# Editing a nanobody against a bacterial nucleotidyltransferase domain-containing protein

Target sequence: MARDQVPKSVKREVRKLIKALESEKIRVERVILFGSYAKGEQRRYSDIDVAIVSPDFTGIRFEDNRRLLKVKLLLNSRIETHPYTPEDFADSPFVRDEILEYGIEIV

Starting nanobody sequence: QVQLQESGGGLVQPGGSLRLSCAASGRNFSNSYMSWFRQAPGKEREFVATAGSGGGSPFYADSVQGRFTVSRDNAKNTVYLQMNSLKPEDTAVYYCAIVEERGGHLSYTYWGQGTQVTVSS

Folding the sequences together gives this model.
């Protein structure tokens, strides 16, 4: 799906996410919109799936989600944050087959 | 249908205490993050505390560390915020927020309507 087909409100929320991550000292390497919004298959109540790649994540789910909680709670309720280390991002079949195949890179 | 109802707010003198409650209904949230945020007039919404999912350790904003205690009662689907040694700068509307975890990532966020806390001499 072309970037210009993503709703303006979703683009605005993703930019808020990036600013909030930077405020929490999480260096943003990549941010990729994926899932139904990236494929143009979204419905009114669809989740907004966002992959976040940062060398500041640990790869330990509990620790990374705890840091993201503050950021996510400032955003639209439907945004789902998916943290990745650069290493885990590079090695994931899900990343290759879904995120990189159909995703829309914001950063 | 999920509903969050905060209660326990009010007017209290500096140095006083209040206990806030947030009762959730419509779904079981024992495996979700249950959090408190606050917003003072003219300010951005501020994180206060979170009770971790599945017995995870609580986490607090620096401004309330040592004064506030978050806890949860999973049988009642309820999160609490015990606020001690209250200061005028704690004056705000306090919001309950519940964040679901699904497939190892943070998913949907539910918000309550808020309860007013006023700390004034």
């Amino acid at each position: 799906m072309a970037r210009d087909q993503v709703p303006k409100s979703v683009k605005r929320e993703v930019r808020k996410l990036i600013k909030a991550l930077e405020s929490e000292k999480i260096r943003v390497e990549r941010v990729i919109l994926f899932g139904s919004y990236a494929k143009g298959e979204q419905r009114r109540y669809s989740d907004i799936d966002v992959a976040i790649v940062s060398p500041d994540f640990t790869g330990i789910r509990f620790e990374d989600n705890r840091r993201l909680l503050k950021v996510k709670l400032l955003l639209n309720s439907r945004i789902e944050t998916h943290p990745y280390t650069p290493e885990d991002f590079a090695d994931s079949p899900f990343v290759r087959d879904e995120i990189l195949e159909y995703g829309i890179e914001i950063v | 249908q999920v509903q969050l109802q905060e209660s326990g707010g009010g007017l209290v003198q500096p140095g006083g205490s209040l206990r806030l409650s947030c009762a959730a209904s419509g779904r079981n949230f024992s495996n979700s993050y249950m959090s408190w945020f606050r917003q003072a007039p003219g300010k951005e919404r501020e994180f206060v505390a979170t009770a971790g999912s599945g017995g995870g350790s609580p986490f607090y904003a620096d401004s309330v560390q040592g004064r506030f205690t978050v806890s949860r009662d999973n049988a009642k689907n309820t999160v609490y915020l015990q606020m001690n040694s209250l200061k005028p700068e704690d004056t705000a509307v306090y919001y309950c927020a519940i964040v679901e975890e699904r497939g190892g990532h943070l998913s949907y966020t539910y918000w309550g309507q808020g309860t007013q806390v006023t700390v004034s001499s």

The site combines a target helix, bearing Phe62, Asn65, Arg66, Leu68, Leu69, Lys70, Lys72 and Leu73, with a strand running from Ile79 to Pro83 and nearby loops. Numbering is sequential along each chain and follows no antibody scheme.

All structures and outcomes here are computed predictions, with no experimental measurement behind them. Each design is compared with the parent sequence, the best so far. Edits always name binder residues, and their contact partners belong to the target.

## CDR3 and the target strand

What does p.Ser57Gly/p.Glu101Thr/p.Arg102His/p.Gly103Asn do? Glu101 hydrogen-bonds to target Asn65, Arg102 forms salt bridges with Asp47 and Glu80, and Ser57 and Gly103 lack lasting contacts.

The modelled interface improves, and this becomes the parent sequence. His102 packs against and hydrogen-bonds to Glu80, the Asn103 backbone bonds to Arg61, Gly57 grazes Phe62, and Thr101 releases Asn65. Histidine may suit the strand, but no edit is isolated.

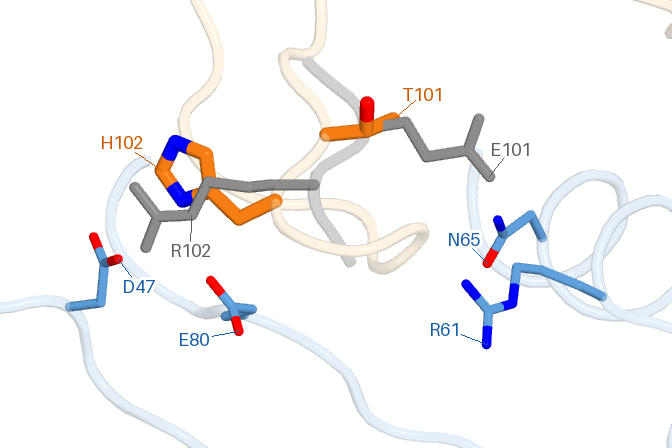
Edits p.Arg102His/p.Glu101Thr, with old side chains gray, new ones orange, and target Asp47, Arg61, Asn65 and Glu80 blue. Each close-up shows one of several predicted models, with close polar atoms joined by dashes; the text goes by what most predictions agree on, which may be fewer bonds.

## CDR1 and CDR3 along the helix

How does p.Tyr33Phe/p.Tyr108Thr/p.Thr109Ala fare? Tyr33 rests on target Leu69, Tyr108 lies against Ser77 and Arg78, and Thr109 hydrogen-bonds to Lys72 and Ser77.

Predicted binding is improved, so these edits carry forward. Phe33 covers Phe62, Asn65 and Leu69, Thr108 disengages, and Ala109 retains only its packing against Leu73. The polar contacts around target Ser77 appear dispensable.

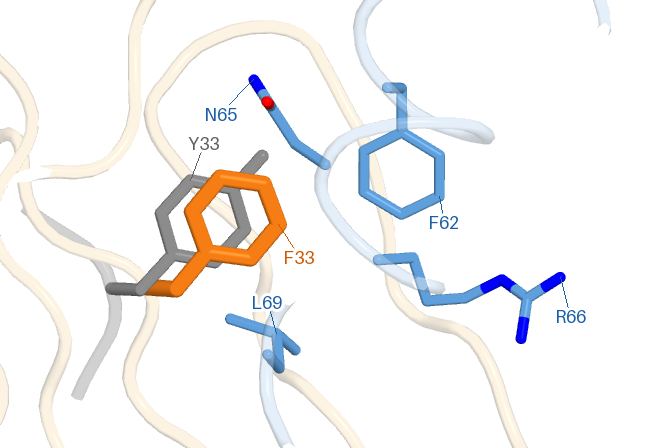
Edit p.Tyr33Phe beside target Phe62, Asn65, Arg66 and Leu69.

What about p.Phe33Tyr/p.Phe59Met/p.Asn103Gly? Phe33 lies on the helix, Phe59 meets target Arg66, and Asn103 now just brushes Arg61.

The calculation disfavors this design, and the parent sequence stands. Tyr33 adds a hydrogen bond to Asn65, Met59 still meets Arg66, and the Gly103 backbone bonds to Arg61. Binder Ala109 leaves Leu73, but the contacts offer no clear explanation.

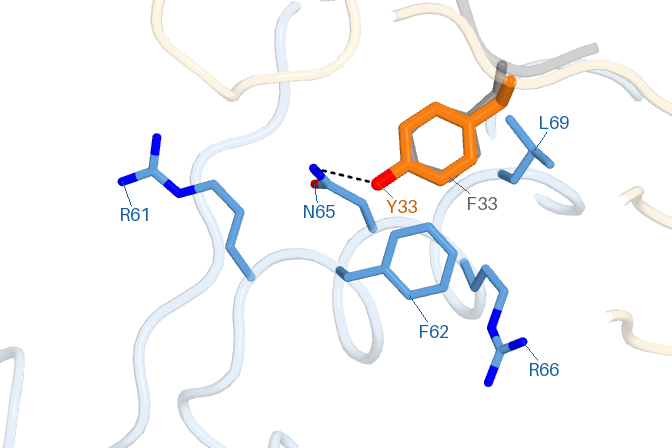
Edit p.Phe33Tyr near target Phe62, Asn65, Arg66 and Leu69.

What follows from p.Gly56Leu/p.Leu106Ile/p.Ser107Arg? Gly56 skims target Phe62, and the Ser107 backbone bonds to Lys72. Leu106 nestles among Asn65, Leu68, Leu69 and Lys72, pairing its backbone with that of Thr81.

The modelled interface deteriorates sharply, and the edits are dropped. The binder adopts another pose, with Leu56 on Arg66 and Leu69, Arg107 paired with Glu80, and Ile106 against Lys72, Leu73 and Asn76. Losing the bond to target Thr81 may remove an anchor.

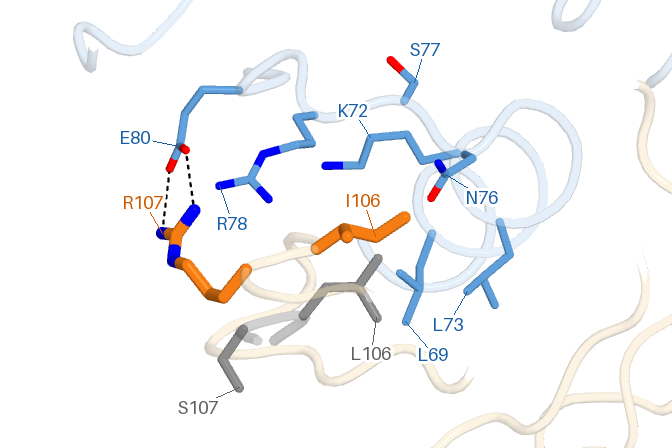
Edits p.Leu106Ile/p.Ser107Arg near target Lys72, Leu73, Asn76 and Glu80, with the old binder overlaid on the new pose.

What does p.Phe33Tyr do alone? Phe33 contacts target Phe62, Asn65 and Leu69.

The edit is predicted to be beneficial and joins the parent sequence. Tyrosine keeps that packing and hydrogen-bonds to Asn65, so its hydroxyl probably accounts for the gain. The earlier loss therefore points to p.Phe59Met, p.Asn103Gly or both.

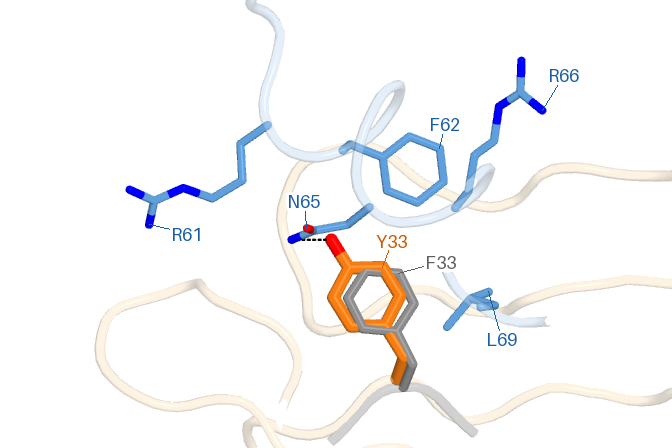
Edit p.Phe33Tyr with target Phe62, Asn65 and Leu69.

## CDR2 and the CDR3 tip

How does the interface respond to p.Thr50Trp/p.Gly56Trp/p.Phe59Glu/p.His102Arg? Thr50 touches target Phe62 and Leu69, Gly56 grazes Phe62, Phe59 covers Phe62 and Arg66, and His102 bonds to Glu80.

Predicted binding is greatly reduced. The tryptophans reach the helix, and Glu59 and Arg102 form salt bridges, but binder Tyr33 loses its bond to Asn65. Added bulk may disturb the existing fit.

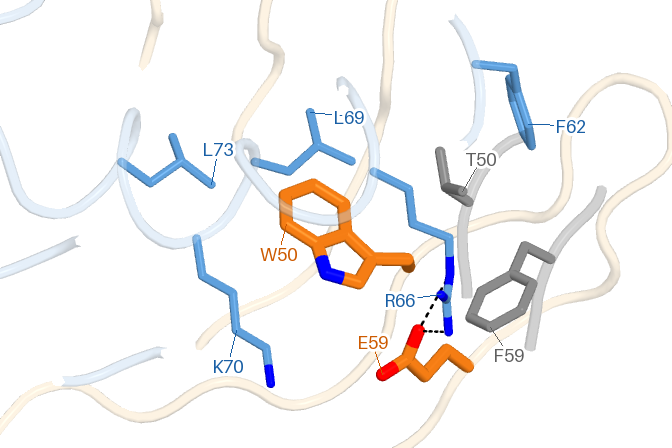
Edits p.Thr50Trp/p.Phe59Glu facing target Phe62, Arg66, Leu69 and Leu73.

What happens with p.Tyr33Gly/p.His102Tyr/p.Gly104Leu/p.Leu106Trp? Tyr33 and the Gly104 backbone bond to target Asn65, His102 meets Glu80, and Leu106 bridges helix and strand.

This design is expected to hurt badly. No reliable pose emerges, plausibly because it removes a packing ring while crowding the CDR3 tip.

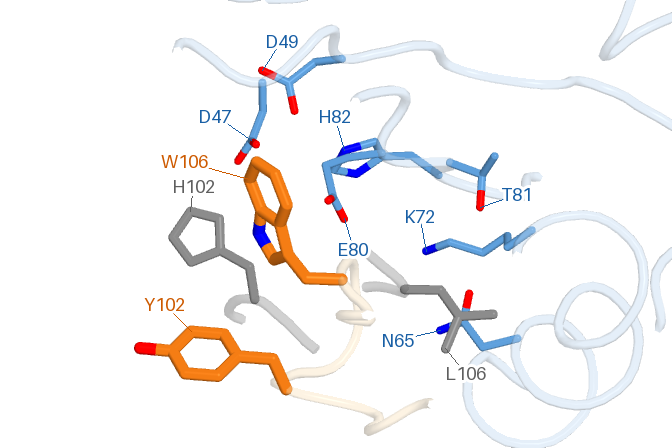
Edits p.Leu106Trp/p.His102Tyr with target Asp47, Lys72, Glu80 and Thr81.

Does p.Phe59Leu matter? The Phe59 ring lies against target Phe62 and Arg66.

The edit is predicted to be deleterious. Leu59 loses Phe62 and scarcely reaches Arg66, although binder Tyr33 and Gly57 gain contacts there. A flat ring probably spans this patch better than a branched aliphatic chain.

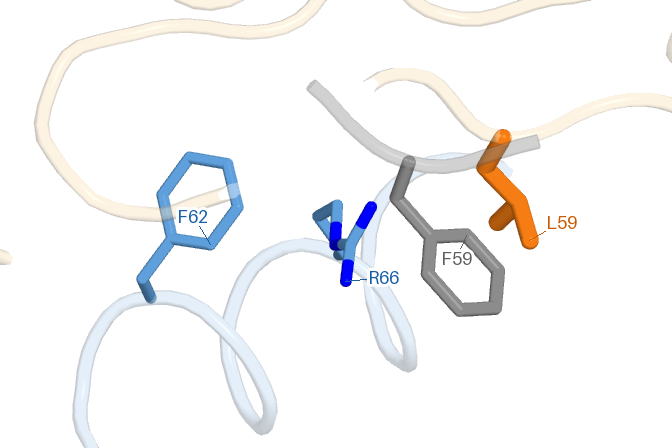
Edit p.Phe59Leu beside target Phe62 and Arg66.

Where does p.Phe59Tyr/p.Leu106Ala/p.Ser107Ile lead? Phe59 covers target Phe62 and Arg66, while Leu106 and Ser107 both engage Lys72.

The calculation strongly disfavors it and finds no dependable pose. Alanine may leave the space beside target Leu68 and Leu69 unfilled, though the other edits could contribute.

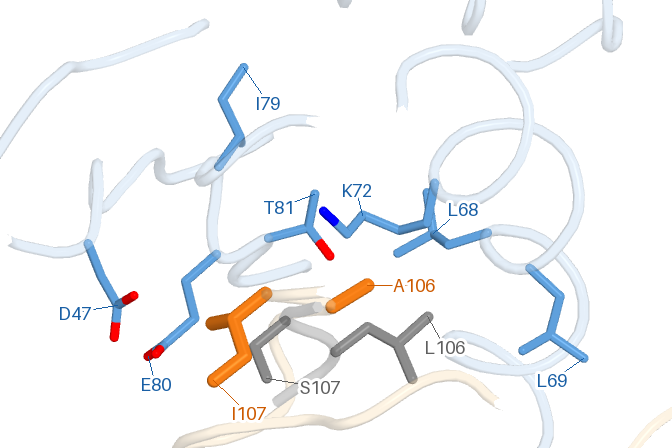
Edits p.Leu106Ala/p.Ser107Ile overlaid on the earlier pose, near target Leu68, Leu69, Lys72 and Thr81.

What comes of p.Gly57Met/p.Phe59Trp/p.His105Asn/p.Ser107Arg? Gly57 and Phe59 adjoin target Phe62, His105 contacts Glu80 and His82, and Ser107 bonds to Lys72.

The modelled interface deteriorates markedly. The new residues preserve those contacts, and Arg107 adds a salt bridge to Asp47. However, binder Tyr33, Phe37 and Ala109 each lose some helix packing, suggesting poorer seating overall.

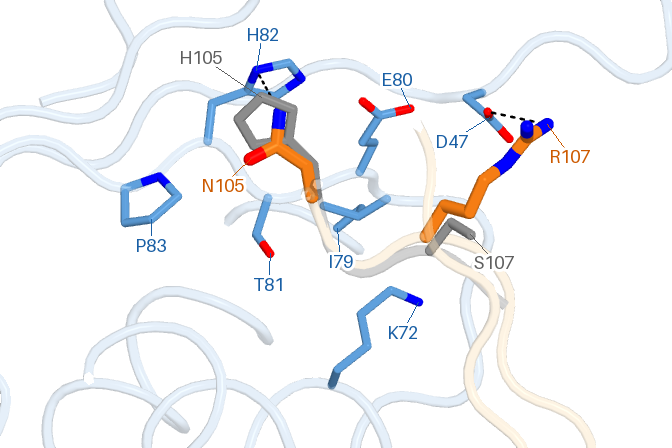
Edits p.His105Asn/p.Ser107Arg near target Asp47, Lys72, Glu80 and His82.

And p.Gly57Glu/p.Ile98Asp/p.His102Arg? Gly57 brushes target Phe62, Ile98 has no persistent partner, and His102 bonds to Glu80.

Predicted binding is much reduced. Arg102 trades that hydrogen bond for a salt bridge with Asp47, while Glu57 and Asp98 find no charged partner. Replacing a hydrophobic residue at the CDR3 base might unsettle the loop, but the contacts leave the cause open.

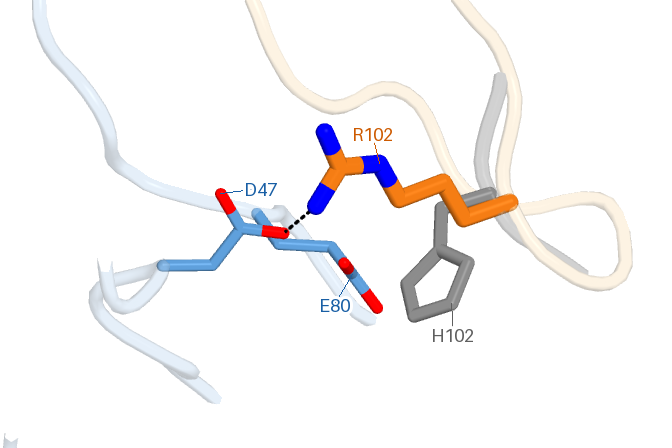
Edit p.His102Arg beside target Asp47 and Glu80.

What is the effect of p.Tyr33Asp/p.Ser35Arg/p.Gly56Ser/p.Leu106Val? Tyr33 and Leu106 press on target Leu69, Ser35 lightly touches it, and Gly56 skims Phe62.

The combination is predicted to be highly deleterious, with no well-defined pose. Charged groups around hydrophobic Leu69, or the shorter valine, could be responsible.

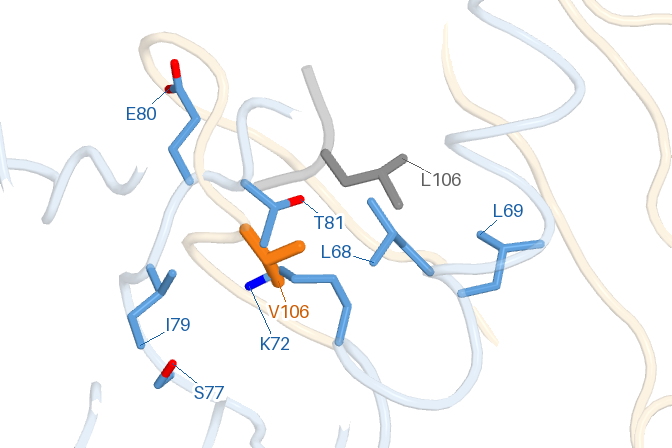
Edit p.Leu106Val overlaid on the earlier pose, near target Leu68, Leu69, Lys72 and Thr81.

How does p.Phe59Pro/p.Gly104Trp/p.Ala109Met compare? Phe59 meets target Phe62 and Arg66, Gly104 bonds to Asn65, and Ala109 touches Leu73.

It is heavily disfavored by the calculation, and the binder's placement is uncertain. Proline may distort the backbone, and tryptophan may not fit where glycine does.

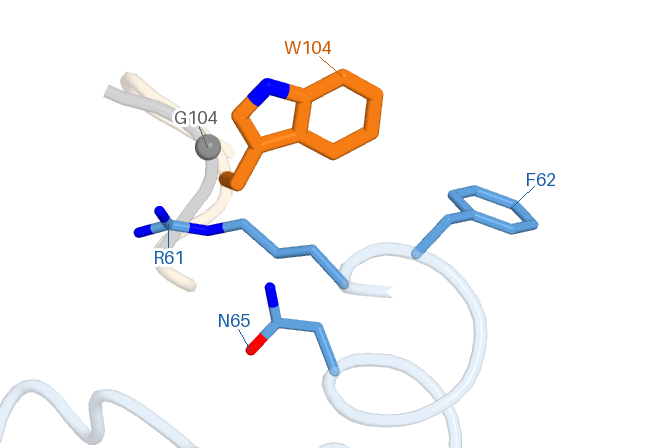
Edit p.Gly104Trp with target Arg61, Phe62 and Asn65.

## The helix from Leu73 to Asn65

What does p.Ala109Asp change? The Ala109 methyl group rests on target Leu73.

Predicted binding is sharply reduced. Asp109 keeps that contact and forms a salt bridge with Lys72, while binder Phe59 loses Phe62. Stripping water from a carboxylate beside leucine probably costs more than the ion pair returns.

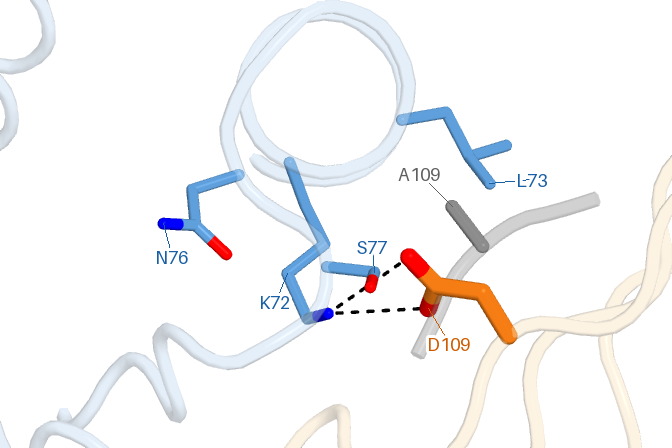
Edit p.Ala109Asp near target Lys72, Leu73, Asn76 and Ser77.

What results from p.Gly52Asp/p.Gly56Ala/p.Leu106Ile? Both glycines graze target Phe62, and Leu106 links the helix to Thr81.

These edits are expected to hurt considerably. The pose shifts, Asp52 lacks a partner, Ala56 brushes Arg66, and Ile106 keeps only Leu69 and Lys72. Both isoleucine designs move, suggesting that branching next to the backbone fits poorly, though neither isolates it.

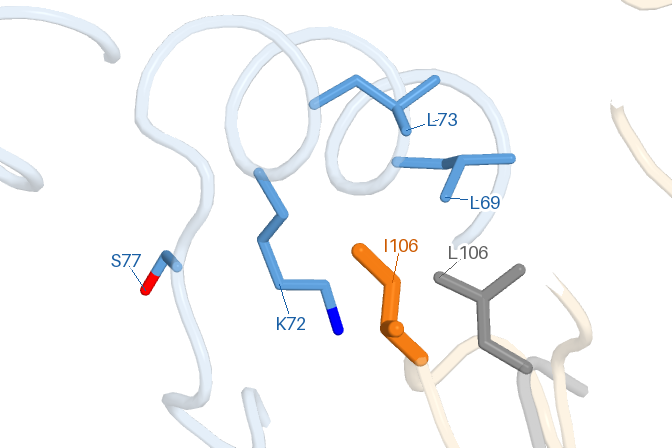
Edit p.Leu106Ile near target Leu69, Lys72 and Leu73, with the old binder overlaid on the new pose.

How about p.Ser35Leu/p.Phe59Trp/p.Leu106Gln? Ser35 borders target Leu69, Phe59 covers Phe62 and Arg66, and Leu106 sits against Leu68 and Leu69.

The modelled interface deteriorates severely, leaving no trustworthy pose. Polar glutamine may be a poor match for those leucines, although its share is unknown.

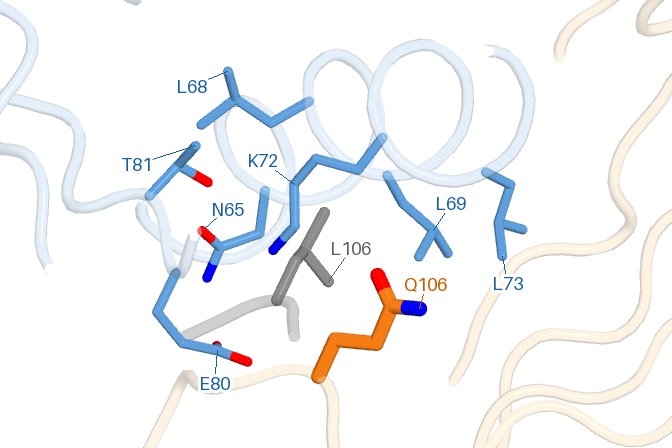
Edit p.Leu106Gln with target Asn65, Leu68, Leu69 and Lys72.

What does the reversion p.Thr101Glu do? Thr101 makes no lasting contact with the target.

Predicted binding is reduced. Glu101 hydrogen-bonds to target Asn65, while binder Tyr33 loses its own bond there. The two seem to compete, so glutamate brings a charge without a net gain in bonding.

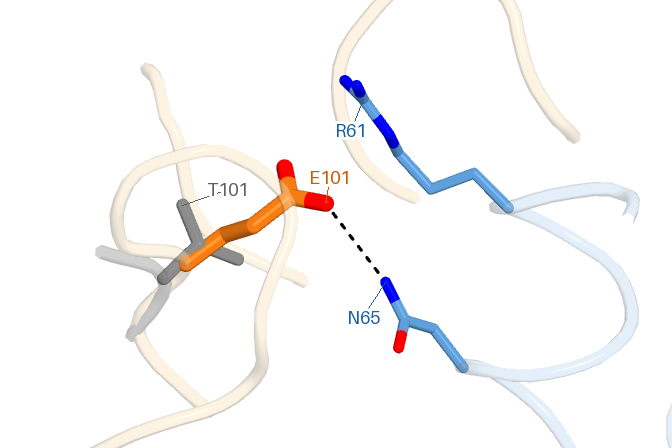
Edit p.Thr101Glu beside target Arg61 and Asn65.

What happens with p.Tyr33Leu/p.Asn103Gly/p.Gly104Tyr/p.Thr108Tyr? Tyr33 and Gly104 bond to target Asn65, Asn103 skims Arg61, and Thr108 has no regular partner.

The calculation strongly disfavors this design and cannot place it reliably. Losing the ring at position 33 or crowding position 104 may disrupt the fit around Asn65.

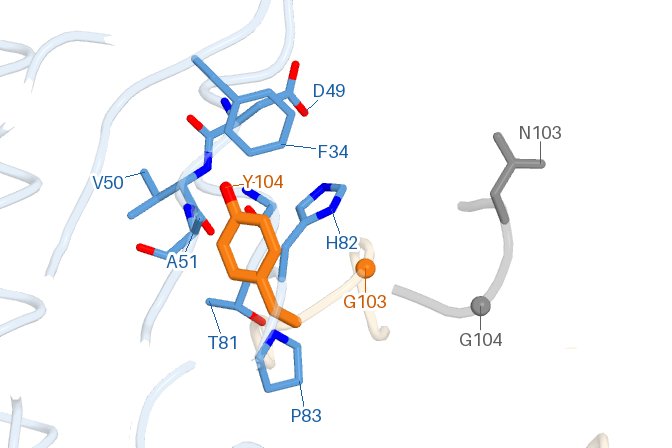
Edits p.Gly104Tyr/p.Asn103Gly overlaid on the earlier pose, near target Asp49, Glu80, Thr81 and His82.

## The whole interface

The best design is the parent sequence established by p.Phe33Tyr alone, and its predicted binding is greatly improved over the start. With Tyr33 restored, its net edits are p.Ser57Gly/p.Glu101Thr/p.Arg102His/p.Gly103Asn/p.Tyr108Thr/p.Thr109Ala.

Final sequence: QVQLQESGGGLVQPGGSLRLSCAASGRNFSNSYMSWFRQAPGKEREFVATAGSGGGGPFYADSVQGRFTVSRDNAKNTVYLQMNSLKPEDTAVYYCAIVETHNGHLSTAYWGQGTQVTVSS

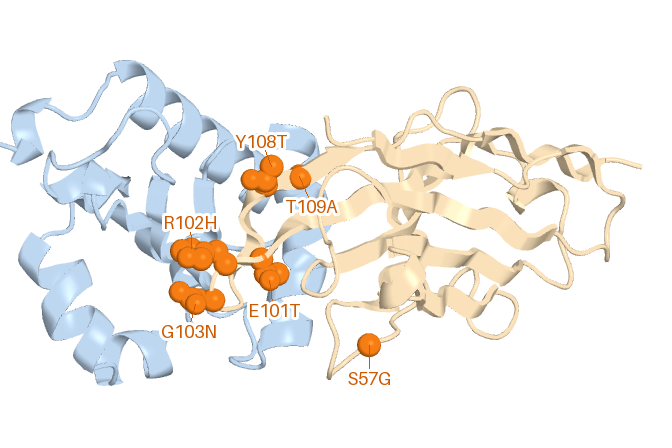
The final complex, with the target pale blue, the binder pale orange, and side chains that differ from the start as orange spheres.

The predictions favor a binder that covers the helix's hydrophobic face while CDR3 engages the strand. Single edits support tyrosine at binder position 33 for packing and a hydrogen bond to target Asn65, phenylalanine at 59, threonine over glutamate at 101, and alanine over aspartate at 109. Binder Phe37, Ala97, Val99 and Trp111 complete the packing around target Leu73.

Combined edits suggest, less directly, keeping binder Leu106 between helix and strand, a compact Gly104, and His102 and His105 against target Glu80. The predictions disfavor bulk at the CDR3 tip, charges beside the target's leucines, and salt bridges gained at the expense of helix packing.